# Nanobody substitutions against a DUF1493 family protein

The target, a DUF1493 family protein: MSRISLATATPTTSLALVKFLHQRLGLSLSAAQGYLRRGAEGFFYSAKLFHNDHVQREQELRDILAFFNSAQVPLLIVETDPDEEWNGVAPEPLQDCTMPQEHLFNLLQAHEEGYQ

The starting nanobody, numbered sequentially like the target: QVQLQESGGGLVQAGGSLRLSCAASGGIFGHANTAWFRQAPGKAREFAAGIRGADGSTDYEDSVKGRFTISRDNAKNTMYLQMNSLKPEDTAVYYCAAVEMFISDLSDLLRLAKYWGKGTQVTVSS

Here is the predicted structure of the unmutated complex.
Amino acid sequence: MSRISLATATPTTSLALVKFLHQRLGLSLSAAQGYLRRGAEGFFYSAKLFHNDHVQREQELRDILAFFNSAQVPLLIVETDPDEEWNGVAPEPLQDCTMPQEHLFNLLQAHEEGYQ
Amino acid sequence: QVQLQESGGGLVQAGGSLRLSCAASGGIFGHANTAWFRQAPGKAREFAAGIRGADGSTDYEDSVKGRFTISRDNAKNTMYLQMNSLKPEDTAVYYCAAVEMFISDLSDLLRLAKYWGKGTQVTVSS
């Protein structure tokens, strides 16, 4: 079981992304804008993957991946142990904890196929 | 810079009530996820109650449901915990915690909170 945390790879000023985070995740418009402006230091999402709420979390992640891909805005995706003390700051070294967007998509797909 | 300060703790007889306050020095409560945690002597810090920033929904630990009520006044940047029908097992240091990011489970503030208060002691005598 892992914790997945998301930020943009670089500072971003997209109104479309601000509205998406507001509508899909319930962040205020100002908070969403603040996270996007901070780029890799602005984590806006964190959840335990493959937990008892996994259907809802997996759908959120798929929606986020799809929207950011269509907007051509790269995500920073950080995977940590669920009990690791993190306090909203990316773990160091980031290279050991990050994953490509395709890897997360494949992880979600494999879990869905195994869930019968 | 944001700091959280708890107040309202004290000594109370079983069956009594207390109201805790958590004041923020900055304007973060409007959309932040916020919660109360408590730590009894010799025990781990545990979730008691929380409010989601996104929709104002609340969650409670099972042992406090129906007795504790969490609320928030965003204009005052203050969160409250009304504690009724107090029992000796409610004796603990109570901490407030906050973070602005989306989190799926408010108890995860234990690991994800950016801001913590210093705590206020609640002692319930039998």

All structures and binding effects here are predicted by computation, not measured in a laboratory.

## 1. Ala113Ser

Ala113, in the binder's CDR3 loop, only grazes target Asn87. With serine here, predicted binding is weakened relative to the starting design. The mutant has no reliable pose, and so faint an original contact does not explain the loss.

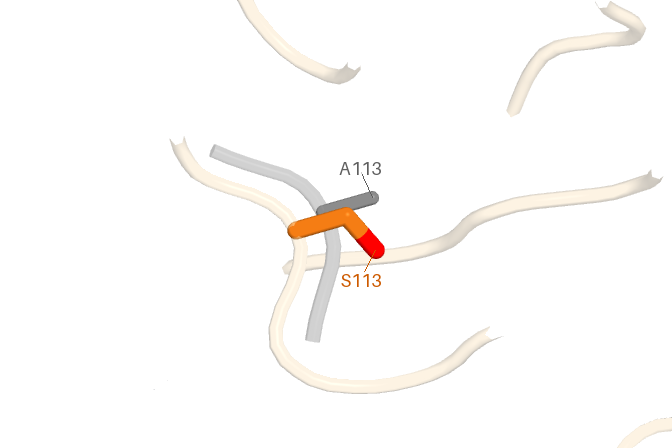
Ala113Ser, with no target residue near enough to draw; close-ups show old side chains in gray, new ones in orange and target residues in blue. Throughout, dashed lines are the polar contacts of just the one model drawn; the text goes by what most predictions agree on, which may be fewer bonds.

## 2. Phe102Thr

CDR3's Phe102 packs against target Leu25, Tyr45 and Glu60, while its backbone hydrogen-bonds to that of target strand residues Phe44 and Ser46. Put simply, Phe102Thr is predicted to make the binder stick far less tightly. No convincing complex emerges. A short, branched side chain probably cannot replace the ring's broad packing surface.

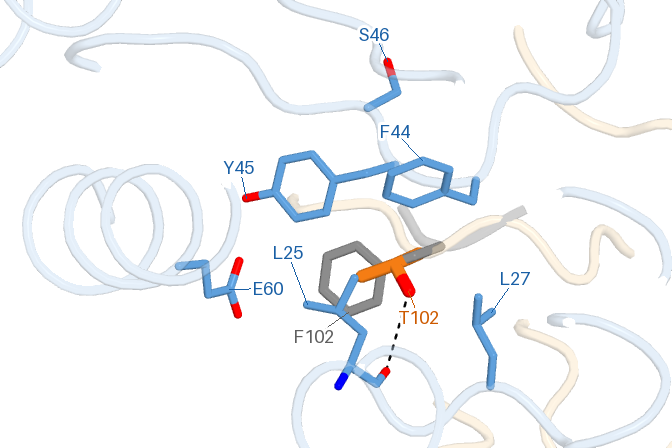
Phe102Thr with target Leu25, Phe44, Tyr45, Ser46 and Glu60.

## 3. Phe102Leu/Arg111Glu

Leucine replaces the same ring, and CDR3's Arg111, which rests against target Asp83, becomes glutamate. The pair probably leaves the binder holding much less tightly, the prediction says. Its placement is uncertain. Lost aromatic packing or a new negative charge near the target's aspartate could each be responsible.

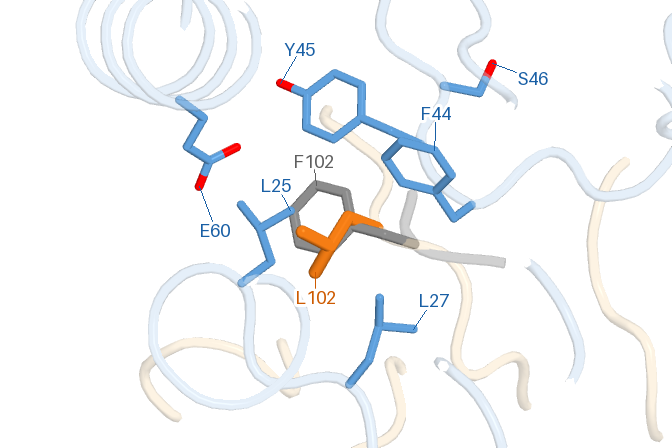
Phe102Leu with target Leu25, Phe44, Tyr45, Ser46 and Glu60.

## 4. Phe102Trp/Leu112Ile

Here the ring beside target Tyr45 grows, while CDR3's Leu112, lying against target Arg3 and Trp86, becomes isoleucine. In the model, the combination appears to compromise binding. No dependable pose results. Tryptophan may be too bulky, or isoleucine's branch near the backbone may fit poorly.

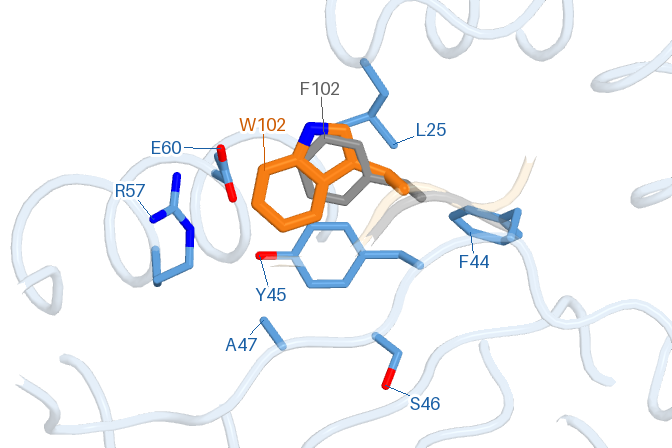
Phe102Trp with target Leu25, Tyr45, Arg57 and Glu60.

## 5. Phe102Leu/Asp108Glu

Leucine again replaces Phe102, now with a lengthening of CDR3's Asp108, which forms salt bridges with target Arg3 and Lys48. When binding is computed, these substitutions hurt it badly. The complex is unresolved. Both Leu102 mutants fare alike, casting suspicion on the leucine, though neither isolates it.

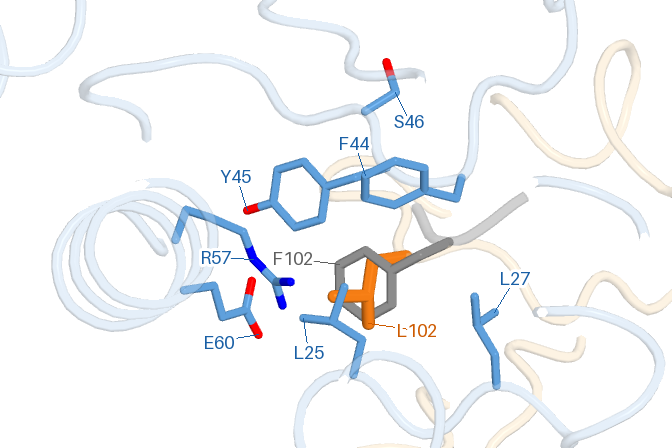
Phe102Leu with target Leu25, Tyr45, Arg57 and Glu60.

## 6. Glu100Leu/Lys114Thr

In CDR3, Glu100 hydrogen-bonds through its backbone to target Tyr35, and Lys114 sits near the like-charged target Arg38. The short version for this pair: much worse predicted binding. The model finds no clear pose. Removing lysine should ease repulsion, so leucine is the likelier culprit, although a backbone contact alone does not explain why.

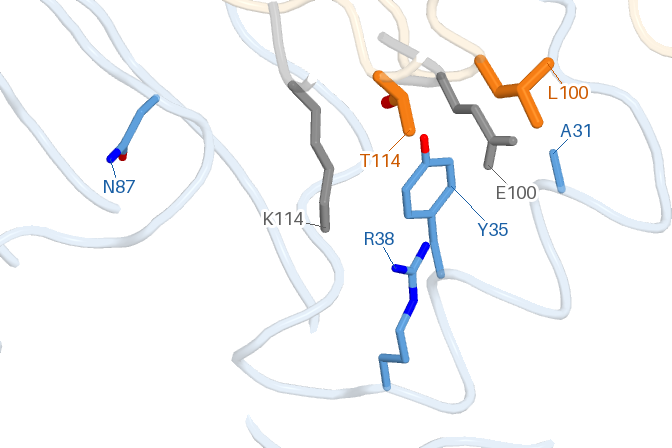
Glu100Leu/Lys114Thr with target Ala31, Tyr35 and Arg38.

## 7. Phe102Trp/Lys114Tyr

Tryptophan replaces the binder's ring at target Leu25 and Tyr45, and tyrosine replaces its lysine near target Arg38. Predicted binding is weakened relative to the best design so far, still the starting one. Again the pose is uncertain. Any relief of repulsion may be outweighed by the difficulty of fitting larger rings.

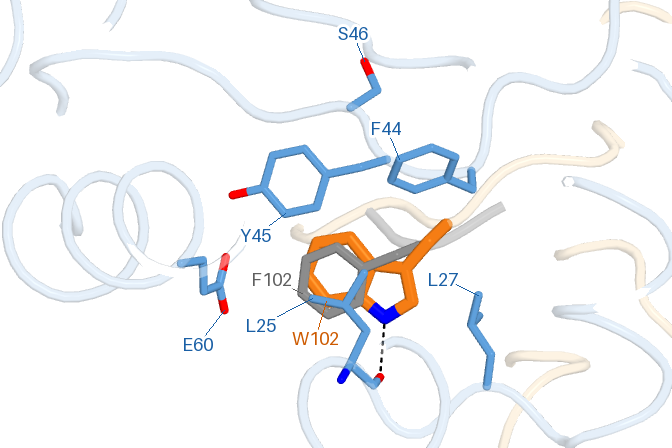
Phe102Trp with target Leu25, Phe44, Tyr45, Ser46 and Glu60.

## 8. Ile103Thr/Ser104Arg

CDR3's Ile103 brushes target Ser46, and its neighbour Ser104 packs against target Arg57. Put simply, this mutant is expected to stick less tightly. It has no trustworthy pose. A long, positive side chain beside the target's arginine could bring crowding and repulsion, though the threonine may also contribute.

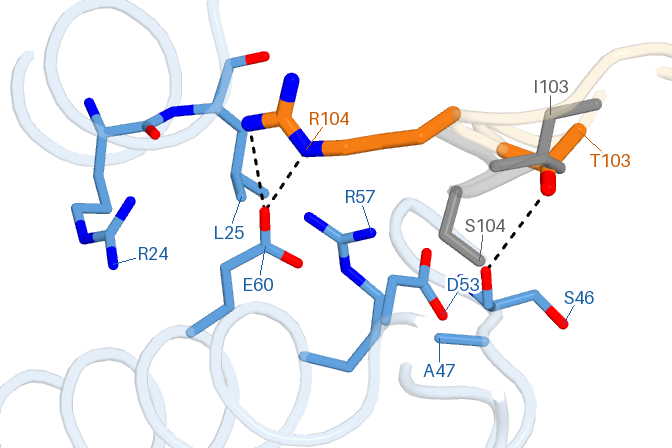
Ile103Thr/Ser104Arg with target Ser46, Asp53, Arg57 and Glu60.

## 9. Met101Phe

CDR3's Met101 nestles among target Phe43, Phe44, Ser46 and Trp86, with a backbone hydrogen bond to target Tyr35. By prediction, phenylalanine probably leaves the binder binding far less tightly. No firm pose is found. Flexible methionine may thread between these aromatic residues where a rigid ring cannot.

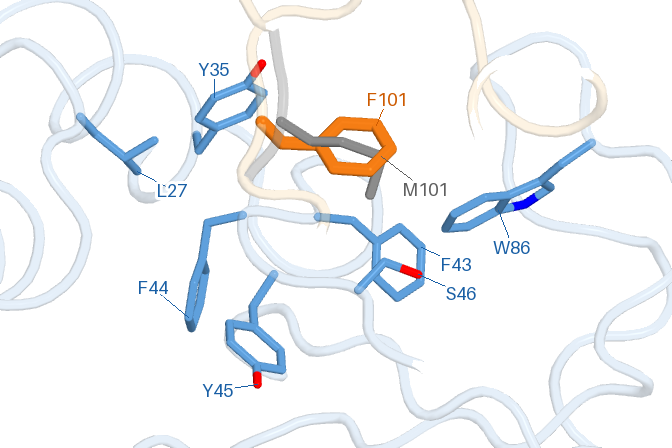
Met101Phe with target Tyr35, Phe43, Phe44, Ser46 and Trp86.

## 10. Leu112Phe/Lys114Thr

The binder's Leu112 contacts target Arg3 and Trp86, and its Lys114 lies close to target Arg38. In the model, replacing both appears to boost binding greatly, and this mutant becomes the best design so far.

Phe112 packs against target Phe43 and Ser46, while Thr114 just reaches target Tyr35. Elsewhere, binder Met101 gains packing with target Tyr35, binder Asp105 with target Lys48, and binder Arg111 with target Trp86; binder Ser104 loses its contact with target Arg57. Aromatic packing and relief of repulsion may both help, but their shares cannot be separated. Since mutant 6 also carries Thr114, that substitution does not guarantee a gain.

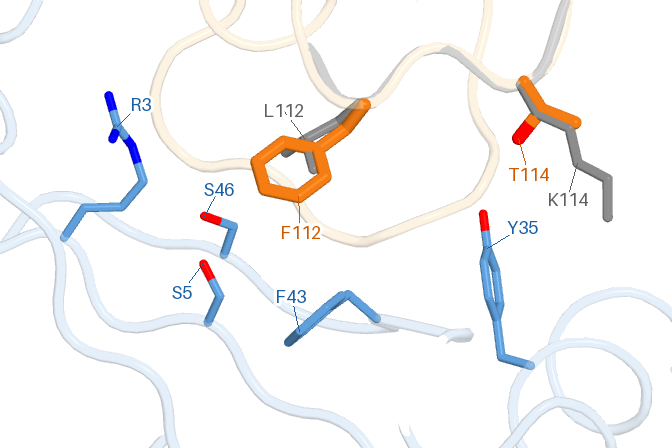
Leu112Phe/Lys114Thr, with the old binder laid onto the new pose, beside target Arg3, Tyr35, Phe43 and Ser46.

## 11. Asp105Thr

CDR3's Asp105 packs against target Lys48 and forms a salt bridge with it. When binding is computed, threonine neither helps nor hurts appreciably, so aspartate stays. Thr105 keeps the packing without the charge pair, and binder Phe112 picks up target Leu94. The salt bridge may be worth little, or the added packing may offset its loss.

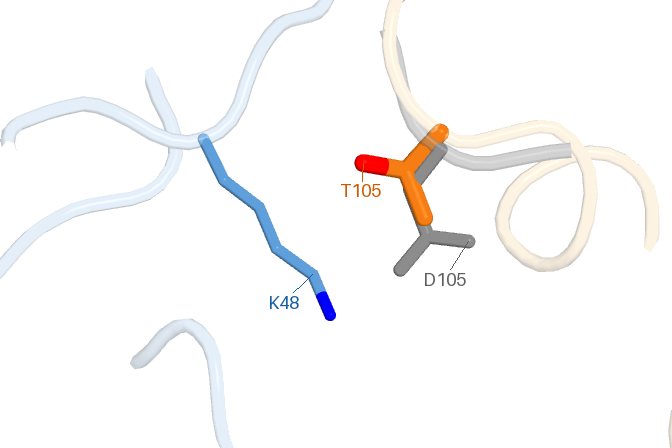
Asp105Thr with target Lys48.

## 12. Glu100Leu/Ser104Asn

Binder Glu100 now hydrogen-bonds to target Ser28 and packs against target Ala31. Binder Ser104 touches target Ala47 and hydrogen-bonds to the backbone of target Ser46 and Lys48. The short version for changing both: likely much worse binding in the model. No reliable pose remains. Leucine cannot make glutamate's side-chain hydrogen bonds, and both Leu100 mutants fall sharply, though asparagine's part is not isolated.

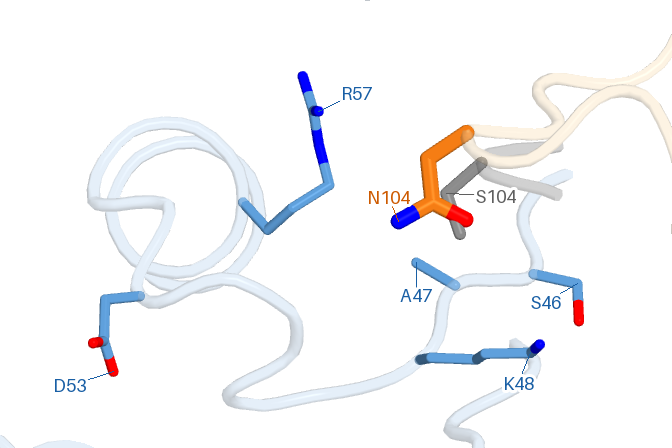
Ser104Asn with target Ser46, Ala47, Lys48, Asp53 and Arg57.

## 13. Glu100Tyr/Arg111Asn

Tyrosine replaces the binder's glutamate at target Ser28 and Ala31, and asparagine replaces its Arg111, which lies along target Trp86 and Pro91. Predicted binding is weakened relative to the best design so far.

Tyr100 keeps the Ala31 contact but loses the bond to Ser28. Asn111 packs against target Glu85 and Trp86 and hydrogen-bonds to the backbone of target Trp86 and Gly88, while binder Phe112 gains target Arg3 and Gly88. These additions apparently do not repay the loss of glutamate's hydrogen bond, arginine's reach to Pro91, or both.

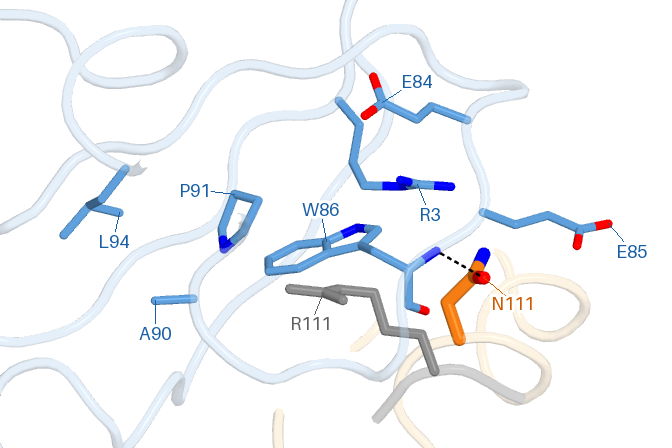
Arg111Asn with target Glu85, Trp86, Pro91 and Leu94.

## 14. Thr34Ser/Ser104Asn

Thr34, in the binder's CDR1, has no lasting contact with the target, whereas binder Ser104 runs along target Ser46, Ala47 and Lys48. Put simply, the pair is predicted to make the binder stick more tightly, and it is carried forward.

Asn104 keeps serine's contacts, adds packing against target Arg57 and hydrogen-bonds to target Asp53. Ser34 remains off the interface. The longer, uncharged amide is the plausible source of the gain, though an indirect effect of Ser34 is possible. This also points toward Leu100 as the problem in mutant 12.

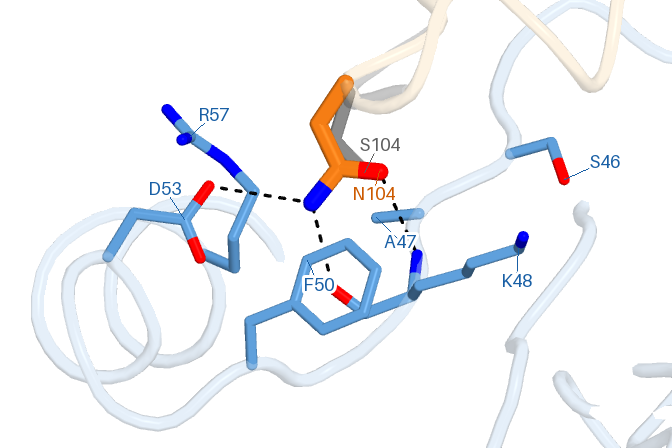
Ser104Asn with target Ser46, Ala47, Lys48, Asp53 and Arg57.

## 15. Phe102Asn

Binder Phe102 now packs against target Leu25, Tyr45, Arg57 and Glu60. According to the prediction, asparagine probably leaves the binder binding less tightly.

Asn102 preserves the backbone pairing with target Phe44 and Ser46, still touches Leu25 and Tyr45, and hydrogen-bonds to Arg57 and the Leu25 backbone. However, packing against Arg57 and Glu60 disappears, as does binder Met101's backbone bond to target Tyr35. Polar bonds seem a poor exchange for a ring that fills this site.

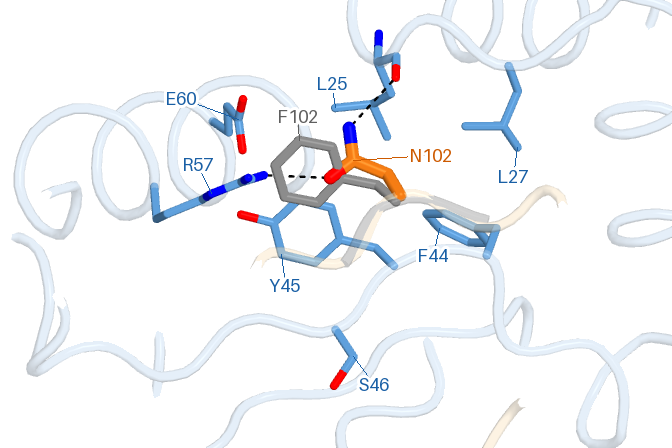
Phe102Asn with target Leu25, Tyr45, Arg57 and Glu60.

## 16. Thr114Asp

Binder Thr114 makes only glancing contact with target Tyr35. In the model, aspartate appears to boost binding, and it is kept.

Asp114 forms a salt bridge with target Arg38 and both packs against and hydrogen-bonds to target Tyr35. Binder Glu100 gains packing and a backbone bond with that tyrosine, and binder Asp108 gains packing with target Arg3. Position 114 has gone from positive through neutral to negative, and complementing Arg38 likely explains this gain.

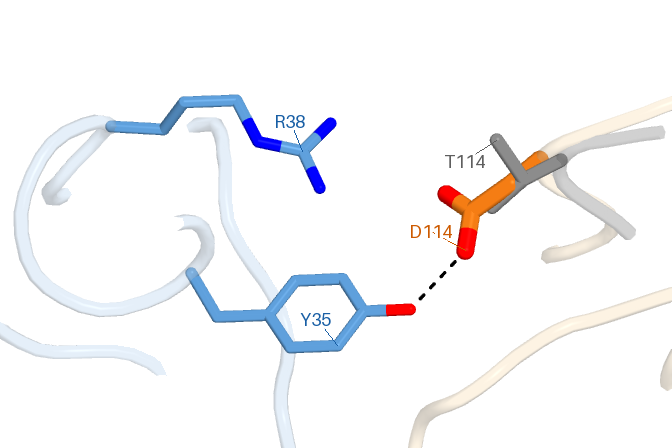
Thr114Asp with target Tyr35 and Arg38.

## What this target wants from a binder

The best design overall is mutant 16, carrying Thr34Ser/Ser104Asn/Leu112Phe/Lys114Asp relative to the start. It is predicted to bind far better than the starting nanobody, with a confidently modelled interface.

Its sequence: QVQLQESGGGLVQAGGSLRLSCAASGGIFGHANSAWFRQAPGKAREFAAGIRGADGSTDYEDSVKGRFTISRDNAKNTMYLQMNSLKPEDTAVYYCAAVEMFINDLSDLLRFADYWGKGTQVTVSS

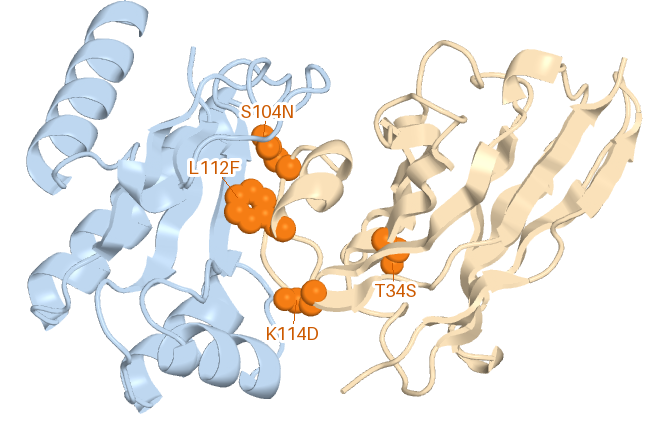
The final complex, with the target in pale blue, the binder in pale orange and side chains that differ from the start as orange spheres.

The predictions favor an interface carried by CDR3, whose backbone at positions 102 and 104 pairs with the target strand at Phe44 and Ser46. Around that pairing, they favor flexible methionine at binder position 101 among the target's aromatics, and phenylalanine at 102 against target Tyr45, Arg57 and Glu60. Phenylalanine at 112, beside target Phe43, and asparagine at 104, reaching target Asp53, also look favorable, though each arrives with a second substitution.

The predictions also favor acidic side chains facing the target's basic ones, most clearly binder Asp114 at target Arg38. Binder Asp108 keeps its salt bridges to target Arg3 and Lys48, while the charge at 105 seems dispensable. Binder Glu100, against target Ala31 and Tyr35, and binder Arg111, along target Trp86 and Pro91, appear worth keeping, although neither is changed alone.

The binder changes to avoid, by these predictions, are a rigid ring at 101, any tested replacement for Phe102, serine at 113 and probably leucine at 100. Positive charges facing target Arg38 or Arg57 also look unfavorable.